The starting design is an antibody Fv whose heavy chain (HC) and light chain (LC) sit across the strands and a neighbouring loop of an Lrp/AsnC family transcriptional regulator from Thermoprotei. All structures and effects on binding described here come from computational prediction, not from laboratory measurement.

Target: MSALINFITTAKVKRAVESERRETLRRVVAFVLATIRTGKEYDVVEEVRKIEGVKEVFITYGVWDALIRVEVSSLSELDKVVTQIRGVEGVEYTTTLVGV

Starting design: VH: QVQLVESGGGVVRPGRSLRLSCAASGFTFSSYNMNWVRQAPGKGLEWVAYIRSNGNKKYYRDSVKGRFTISRDDSKNTLYLQMNSLRTEDTAVYYCARLNIIISYGVAEVVGMDVWGLGTTVTVSS VL: DIVMTQSPLSLSVTPGEPASISCRSSQSLELIPGMNLLDWYLQKPGHSPQLLIYLASNRFSGVPDRFSGSGSGTEYTLKISRVEAEDVGVYYCMQIHQVPFTFGQGTKLEIK

Predicted structure:
Amino acid sequence: MSALINFITTAKVKRAVESERRETLRRVVAFVLATIRTGKEYDVVEEVRKIEGVKEVFITYGVWDALIRVEVSSLSELDKVVTQIRGVEGVEYTTTLVGV
Amino acid sequence: QVQLVESGGGVVRPGRSLRLSCAASGFTFSSYNMNWVRQAPGKGLEWVAYIRSNGNKKYYRDSVKGRFTISRDDSKNTLYLQMNSLRTEDTAVYYCARLNIIISYGVAEVVGMDVWGLGTTVTVSS
Amino acid sequence: DIVMTQSPLSLSVTPGEPASISCRSSQSLELIPGMNLLDWYLQKPGHSPQLLIYLASNRFSGVPDRFSGSGSGTEYTLKISRVEAEDVGVYYCMQIHQVPFTFGQGTKLEIK
């Protein structure tokens, strides 16, 4: 996995978050950081992208293995999405950071 | 008290192997990601390898891939670095370092390498 | 690989005077808005490195408040408001945004 691919992905996430903050005064934006079992990265990305409320999924190469941007209408909906993400085979740990 | 103690360094000829050990105490070793960092004489710090707390992800700097293997034995609270096919440019003090990530409800803090050992010296010379 | 470039590489400071060290990365270290995966370390003569600043601006436990970190993206600064004798050593920035994790070249701080 090349640093170039990761950086392009990171820059897109940064711009998307800034835009979404201006547009989502009426909704919840969260970032889910996940660790993924070796060899399951592609499968996890495919499955997580299908979950309603998940807007973007990026593979990362460091402390975490994936960055997942979630947009939902409430904190209770966020909890449901996080539960679904955790239920994907290969997802080991997640932590959720909520935008204000 | 939280402590990391490296051992296993020495003087070897190129092409030989060494295994470094890092004994952890005073904290729950199995909960932490771990690193090896080295420093050649008179030079700066250089990251070598990283292992996740569950041992399932390992990363290496390119110059050591295929020669070095990072591993951990949580039952012994010990981190290892198996160094094969050693080269003169591998000469350095080798530190083990704990990477700390504090996870609390709704918050993650990536603290970085908050505990370091004293280092063990590896000299590779003809 | 993310290249970390420190400036200056050497710094000689009169005790009580401020010092400033910059660190530039070849790529952004921001993982999500506000999370810049950049550490600062100090290695005192004869000692192992010690953590000073994490996430670009957070002081680690026990680090005096005369140390402060700032910056985002590709440019970061460590400041010492009033240099003390015990601040002598080599300062490193380090990124943990992505592997391989990389250090700057180091900045040696000395007392005049």

Numbering runs sequentially along each chain rather than following an antibody scheme, and residues without an HC or LC label belong to the target.

The second HC loop supplies the polar contacts, with HC Arg52 and HC Lys57 both pairing with target Asp65. The first LC loop rests on a hydrophobic patch made of Phe31, Leu33, Trp64, Leu67 and Leu97. The third loops of both chains meet the target loop that runs from Thr60 to Trp64.

## Variant 1: HC Y105E and A108V

HC Tyr105 has no stable contact, and HC Ala108 only grazes target Thr95 and Leu97. Once both mutations are made, the predicted interaction is strengthened, and this becomes the running best.

In a shifted pose, HC Val108 nestles against Leu4, Trp64 and Leu97, and HC Leu99 reaches Val63. Better hydrophobic filling is a plausible cause, though HC Glu105, which makes no lasting contact, could also contribute.

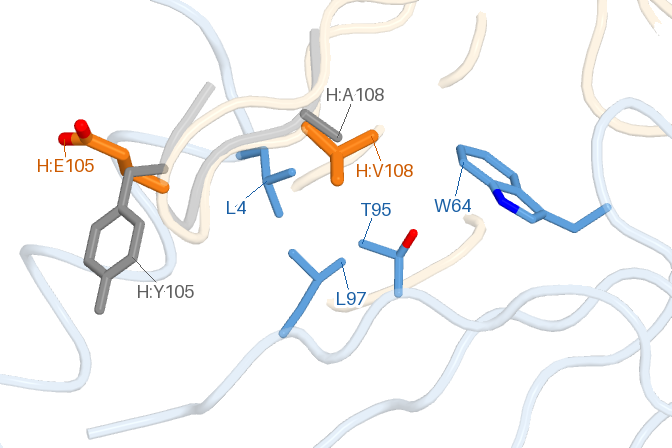
HC A108V and Y105E with target Leu4, Trp64 and Leu97, the old binder overlaid on the new pose (old side chains gray, new orange, target blue). The close-ups each come from a single predicted structure, whose polar contacts are dashed; a bond that most other predictions lack is treated as absent in the text.

## Variant 2: HC R52E and G106L

HC Arg52 lies against target Thr35, hydrogen-bonds to the Gly62 and Val63 backbone, and forms a salt bridge with Asp65. HC Gly106 brushes Ile8. Taken as a pair, the mutations appear to strongly disfavor binding in the model.

HC Glu52 puts a negative charge near Asp65 and Glu92, probably turning attraction into repulsion. HC Leu106 gains a backbone hydrogen bond to Thr9, but the binder moves and HC Leu99 leaves Val63.

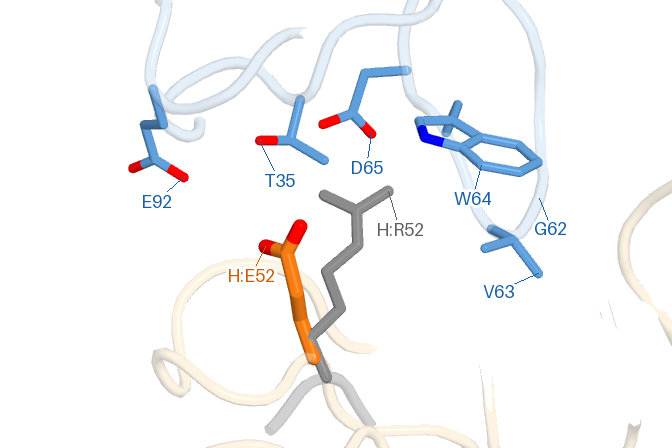
HC R52E with target Gly62, Val63, Asp65 and Glu92.

## Variant 3: HC I103Q and S104D

HC Ile103 lightly touches target Thr95, while HC Ser104 has no regular partner. The mutations seem to enhance predicted affinity, and both are carried forward.

HC Gln103 skims Trp64, Tyr93 and Thr95, and HC Asp104 remains unengaged. Polar side chains may suit this lightly contacting stretch, but the contacts do not clearly explain the gain.

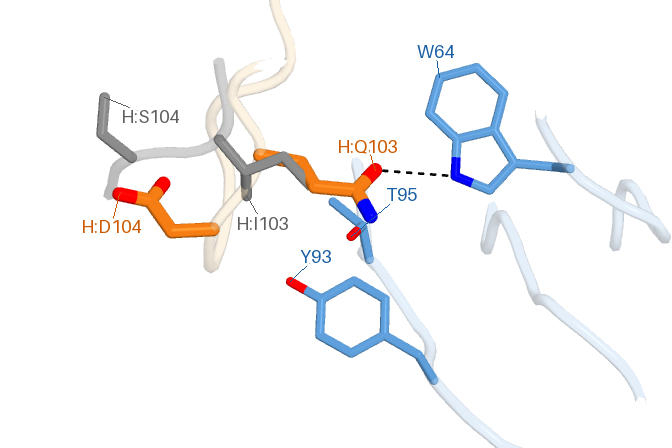
HC I103Q and S104D with target Trp64, Tyr93 and Thr95.

## Variant 4: LC I32W and F101A

LC Ile32 sits among target Phe31, Leu67 and Leu97, and LC Phe101 just reaches Val63. Judged against the running best, this variant's modelled hold is far looser.

The binder cannot be placed reliably, so its new contacts are unknown. Tryptophan may be too bulky for the patch, or alanine may leave the third LC loop poorly supported.

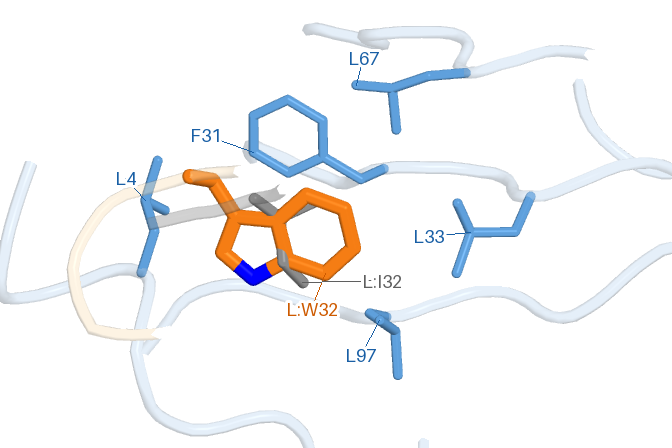
LC I32W, overlaid on the earlier pose, with target Phe31, Leu67 and Leu97.

## Variant 5: HC R52Y and Q103R

HC Arg52 links the target's loop backbone to Asp65, and HC Gln103 skims Trp64, Tyr93 and Thr95. Predicted binding trails that of the running best by a wide margin.

HC Tyr52 hydrogen-bonds to Gly62 and Asp65, and HC Tyr59 adds a bond to Asp65, while HC Arg103 makes only glancing contact. The salt bridge from HC position 52 and its bond to Val63 are gone, and neutral hydrogen bonds may be poor compensation.

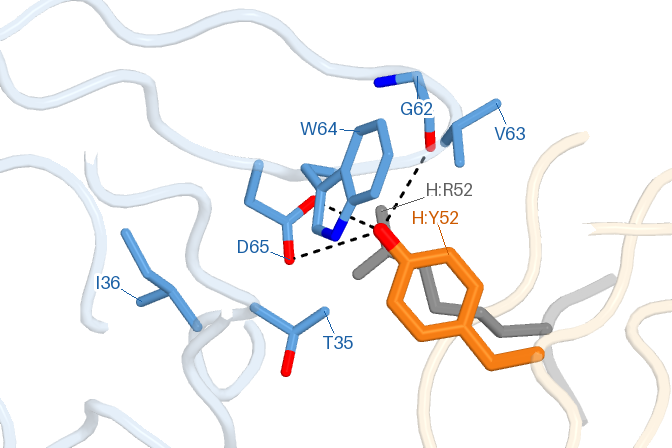
HC R52Y with target Thr35, Gly62, Val63 and Asp65.

## Variant 6: HC I102G, Q103I and D104S; LC H97N

HC Ile102 and HC Asp104 have no stable contacts. HC Gln103 grazes target Trp64, Tyr93 and Thr95, as LC His97 does Thr60 and Gly62. Once these mutations are made, the computed interaction is undermined.

HC Ile103 now leans on Thr9, and LC Asn97 keeps the same light contacts. Undoing variant 3 may account for the decline, though a glycine could also loosen the loop.

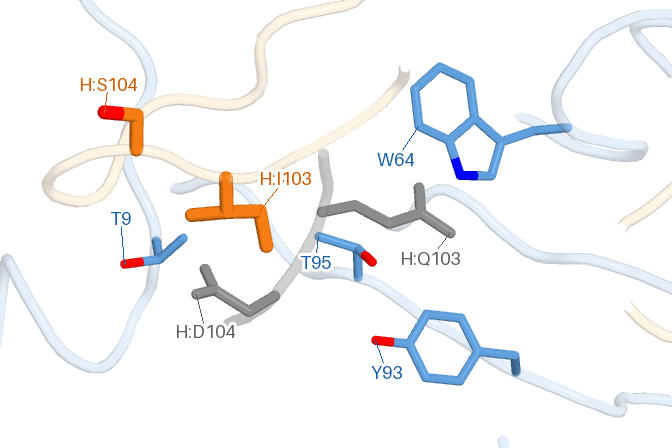
HC Q103I and D104S with target Thr9, Trp64, Tyr93 and Thr95.

## Variant 7: HC Y50V and N56L; LC L31F and M35V

HC Tyr50 brushes target Gly62 and Val63, and HC Asn56 makes a backbone hydrogen bond to Thr38. LC Leu31 rests on Leu33, Thr60 and Trp64, while LC Met35 grazes Leu97. Taken together, the mutations appear to heavily disfavor predicted binding.

LC Phe31 keeps leucine's partners, but the other mutated positions lose theirs. As the pose shifts, HC Asn54 also loses its bond to Glu92. Erosion of the polar contacts is a likely contributor.

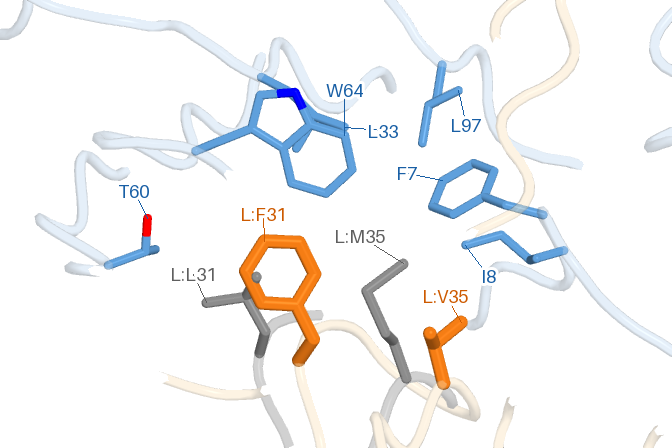
LC L31F and M35V with target Leu33, Thr60, Trp64 and Leu97.

## Variant 8: HC Q103M; LC L31V, P33S and G34A

LC Leu31 covers target Leu33, Thr60 and Trp64, and LC Pro33 covers Leu4 and Phe31. HC Gln103 makes only light contacts, and LC Gly34 none that persist. The combination seems to sharply diminish predicted affinity.

No dependable pose emerges. Shortening the leucine and removing the rigid proline might spoil the loop's fit to the hydrophobic patch.

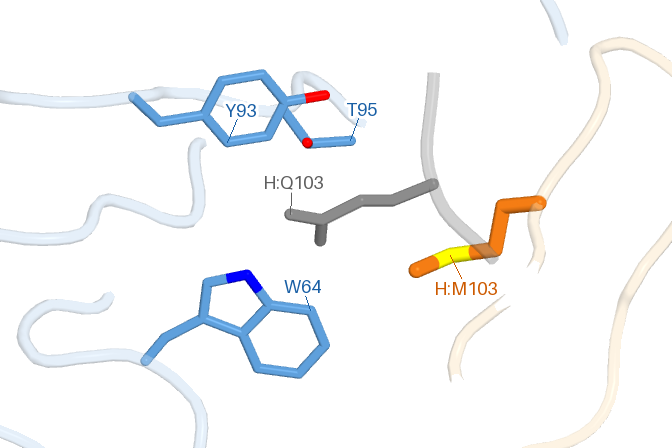
HC Q103M, overlaid on the earlier pose, with target Trp64, Tyr93 and Thr95.

## Variant 9: HC Q103I and V107A; LC H97N and Q98E

All these residues touch the target lightly: HC Gln103 around Thr95, HC Val107 at Leu97, and LC His97 and LC Gln98 around Thr60 and Gly62. Judged against the running best, the variant's expected hold is looser.

The binder shifts, with HC Ile103 settling on Thr95 and both new LC residues grazing only Tyr61. HC Q103I and LC H97N also occur together in variant 6, so either could be unfavorable.

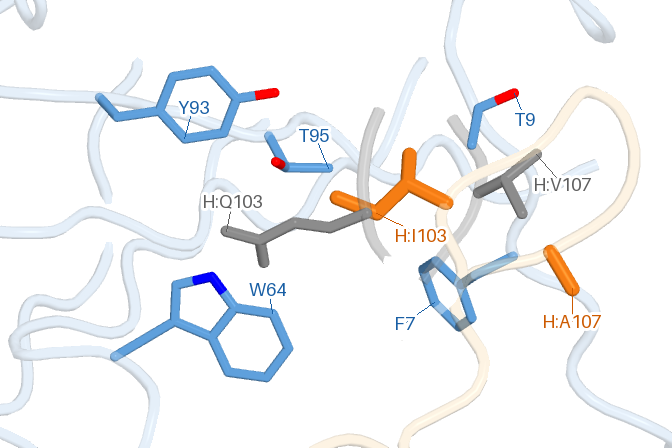
HC Q103I and V107A with target Thr9, Trp64, Tyr93 and Thr95.

## Variant 10: HC Y50F and R52G; LC L31F and G34Q

HC Tyr50 brushes target Gly62 and Val63, while HC Arg52 bonds to both and to Asp65. LC Leu31 lies on Leu33, Thr60 and Trp64, and LC Gly34 is free. Modelled binding falls far behind that of the running best.

HC Gly52 has no stable contact, and the shifted pose separates HC Ile101 from Trp64. New packing by LC Phe31 on Leu67 and LC Gln34 on Lys12 probably cannot replace the arginine's network.

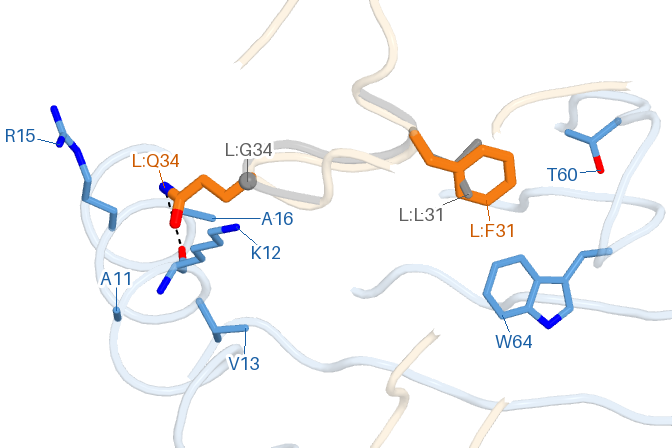
LC L31F and G34Q with target Lys12, Thr60 and Trp64, the old binder overlaid on the new pose.

## Variant 11: HC R52K; LC L31V

HC Arg52 holds target Gly62, Val63 and Asp65, and LC Leu31 meets Leu33, Thr60 and Trp64. Once both are mutated, the predicted interaction is severely undermined.

HC Lys52 retains the salt bridge and the Gly62 bond but misses Val63 and Thr35. LC Val31 merely grazes Leu67 in the shifted pose. Arginine's branched hydrogen-bonding tip, leucine's reach, or both may matter beyond simple charge and hydrophobicity.

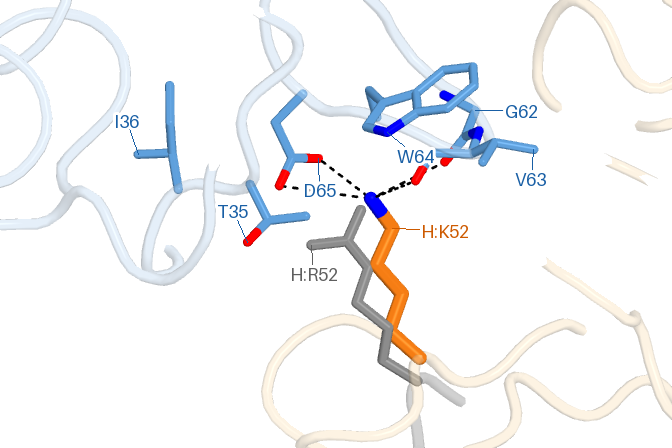
HC R52K with target Thr35, Gly62, Val63 and Asp65.

## Variant 12: LC P33G and M35L

LC Pro33 rests against target Leu4 and Phe31, and LC Met35 just reaches Leu97. Taken as a pair, the mutations appear to strongly disfavor computed binding.

LC Gly33 only brushes Val13, LC Leu35 stays in light contact, and HC Ile101 slips off Trp64 as the binder moves. Glycine removes both proline's packing surface and its stiffness, a plausible source of the loss.

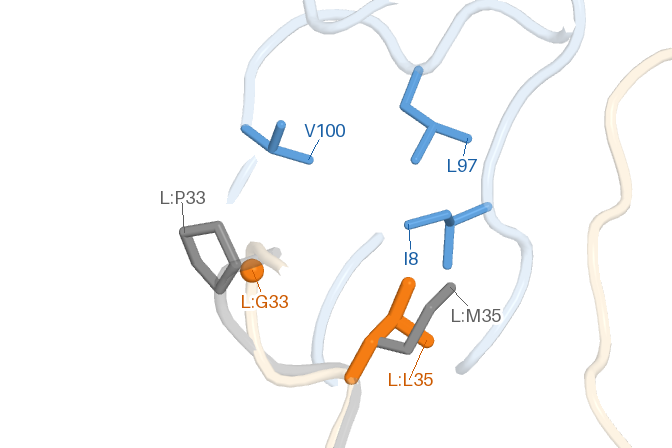
LC P33G and M35L with target Ile8, Leu97 and Val100, the old binder overlaid on the new pose.

## Variant 13: HC N54H; LC I32F, G34Y and Q98A

HC Asn54 hydrogen-bonds to target Glu92, and LC Ile32 contacts Phe31, Leu67 and Leu97. LC Gly34 is free, while LC Gln98 skims Thr60 through Gly62. These mutations seem to greatly diminish predicted affinity.

HC His54 trades the Glu92 bond for packing against Tyr93. Neither LC Phe32 nor LC Pro33 rests on Phe31, and HC Asn56 loses its bond to Thr38. The larger rings may push both loops out of position.

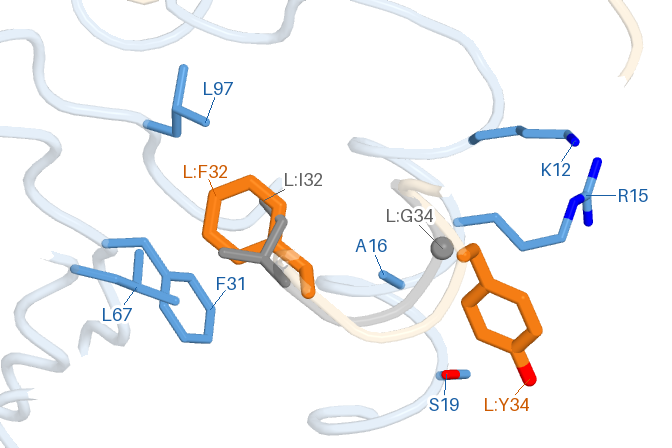
LC I32F and G34Y with target Arg15, Phe31, Leu67 and Leu97, the old binder overlaid on the new pose.

## Variant 14: LC P33S and G34E

LC Pro33 sits on target Leu4 and Phe31, and LC Gly34 has no lasting partner. Judged against the running best, the variant's predicted hold is much looser.

The binder adopts a different pose, in which LC Glu34 forms a salt bridge with Arg15 and LC Ser33 is disengaged. The new charge pair apparently cannot make up for the original hydrophobic fit.

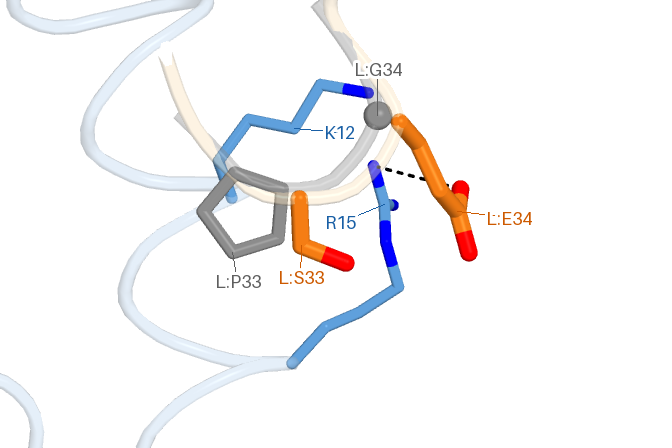
LC P33S and G34E with target Lys12 and Arg15, the old binder overlaid on the new pose.

## Variant 15: HC K57I; LC L31F, P33Y and H97F

HC Lys57 forms salt bridges with target Glu41 and Asp65, bonds to the Ile36 backbone and touches Thr38. LC Leu31 and LC Pro33 cover the hydrophobic patch, while LC His97 grazes Thr60 and Gly62. Computed binding trails far behind the running best.

HC Ile57 lies against Ile36 and Arg37, and LC Tyr33 engages Phe31, Leu97 and Gly99 in a shifted pose. The lost salt bridges may outweigh this added packing.

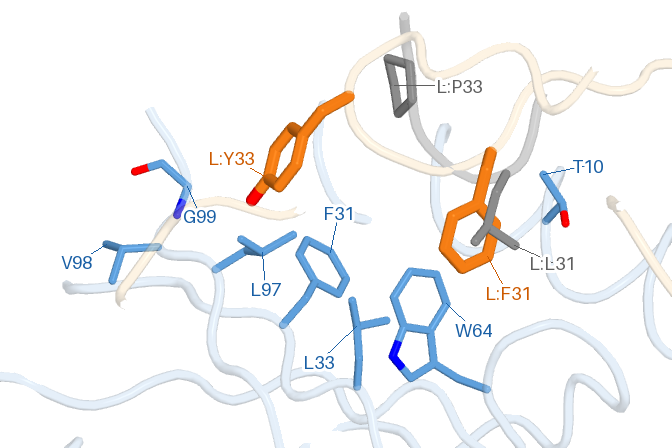
LC L31F and P33Y with target Phe31, Trp64, Leu97 and Gly99, the old binder overlaid on the new pose.

## Variant 16: HC I101M and D104S; LC I96L and F101V

HC Ile101 presses against target Val63 and Trp64, and LC Phe101 brushes Val63. HC Asp104 and LC Ile96 lack stable contacts. Once the mutations are made, the modelled interaction is greatly weakened.

The pose is too uncertain to read. LC Phe101 also shrinks in variant 4, hinting that its ring supports the binding site, although neither variant isolates it.

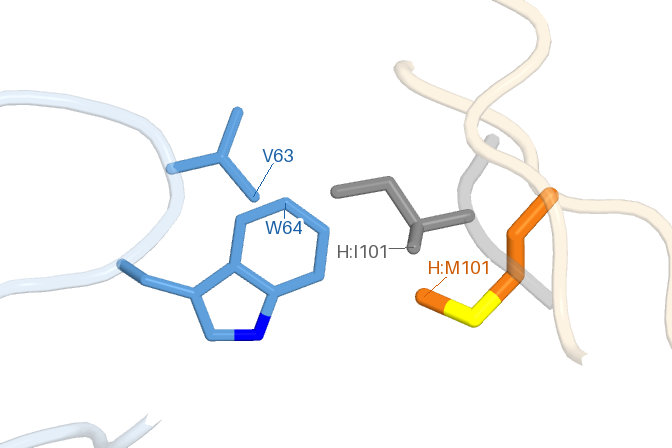
HC I101M, overlaid on the earlier pose, with target Val63 and Trp64.

## Variant 17: HC L99V and G106H

HC Leu99 rests on target Val63, while HC Gly106 skims Ile8, Thr9, Thr96 and Leu97. Taken together, the mutations appear to strongly disfavor predicted binding.

HC Val99 scarcely reaches Val63, and HC His106 finds no partner. The second HC loop gains contacts as the pose shifts, but HC Ile101 leaves Trp64 and HC Val108 leaves both Trp64 and Leu97. That lost packing probably dominates.

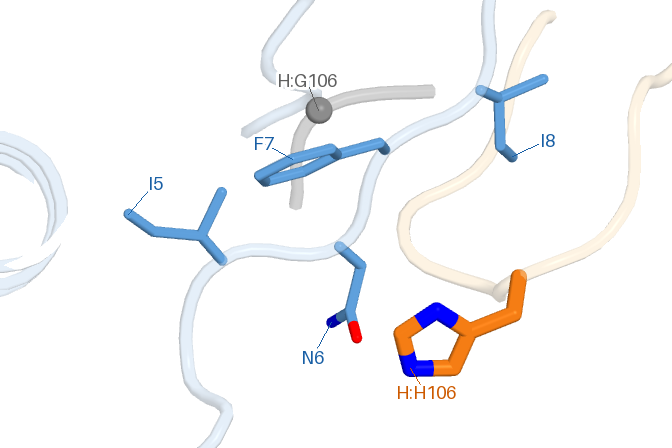
HC G106H with target Ile5 through Ile8, the old binder overlaid on the new pose.

## Variant 18: HC G106Y and V107S; LC I32V and I96L

HC Gly106 and HC Val107 make light contacts around target Leu97. LC Ile32 sits among Phe31, Leu67 and Leu97, and LC Ile96 has no regular partner. The combination seems to enhance predicted affinity and becomes the running best.

HC Tyr106 lies against Thr96, while HC Asp104 and HC Glu105 gain backbone hydrogen bonds to Thr95 and Tyr93, respectively. LC Val32 retains Phe31 and Leu67. Closer pairing with the target strand may outweigh the lost contacts of HC Lys57 with Ile36 and HC Ile101 with Trp64, though no single mutation can be credited.

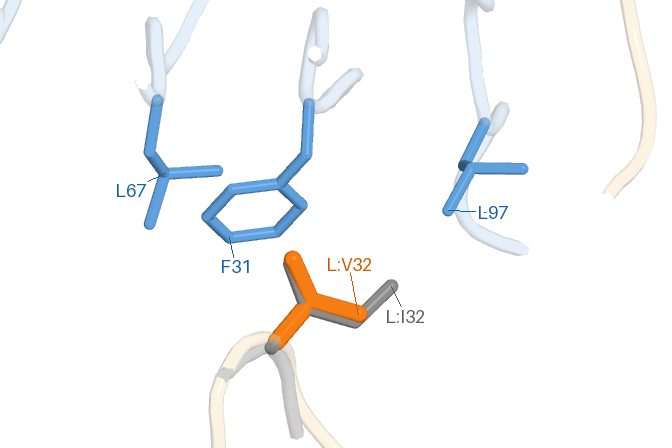
LC I32V with target Phe31, Leu67 and Leu97.

## The resulting design

Variant 18 is the best overall, with a confidently modelled interface and far better predicted binding than the start. It carries HC I103Q, S104D, Y105E, G106Y, V107S and A108V, plus LC I32V and I96L.

Final design: VH: QVQLVESGGGVVRPGRSLRLSCAASGFTFSSYNMNWVRQAPGKGLEWVAYIRSNGNKKYYRDSVKGRFTISRDDSKNTLYLQMNSLRTEDTAVYYCARLNIIQDEYSVEVVGMDVWGLGTTVTVSS VL: DIVMTQSPLSLSVTPGEPASISCRSSQSLELVPGMNLLDWYLQKPGHSPQLLIYLASNRFSGVPDRFSGSGSGTEYTLKISRVEAEDVGVYYCMQLHQVPFTFGQGTKLEIK

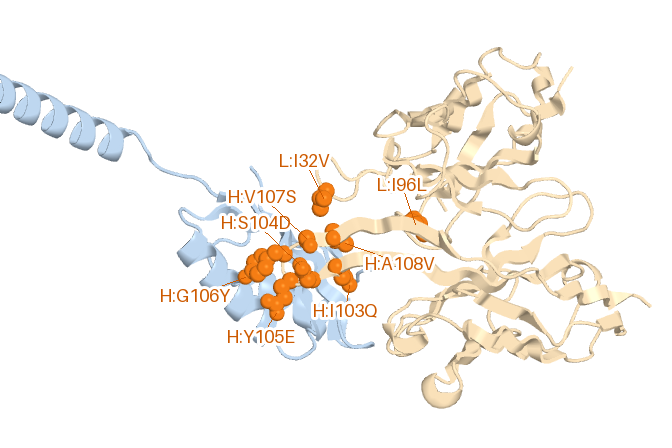
The final complex, with the target pale blue, the binder pale orange and side chains that differ from the start as orange spheres.

## What this target wants

Because the mutations come in groups, preferences at individual positions are inferred. At the target's acidic patch, the predictions favor HC Arg52 and HC Lys57, long positive side chains that pair with Asp65 and, for the lysine, Glu41. Beside them, compact polar HC Asn54 and HC Asn56 bond to Glu92 and Thr38.

On the hydrophobic patch they favor moderately sized nonpolar residues: LC Leu31, valine or isoleucine at LC position 32, LC Pro33, HC Val108 and HC Val110. HC Ile101, LC Val99 and LC Phe101 hold the adjacent loop from Tyr61 to Val63.

The gains all involve the third HC loop, where the predictions favor a largely polar stretch running along target Tyr93 to Thr96. In the final model, HC Gln103 hydrogen-bonds to Trp64, while HC Glu105 pairs backbones with Thr96 and forms a salt bridge with Arg86.

The predictions argue against replacing HC Arg52, even with lysine, removing the charge of HC Lys57, giving up LC Pro33, putting aromatic rings at LC positions 31 to 33, or shrinking LC Leu31 or LC Phe101.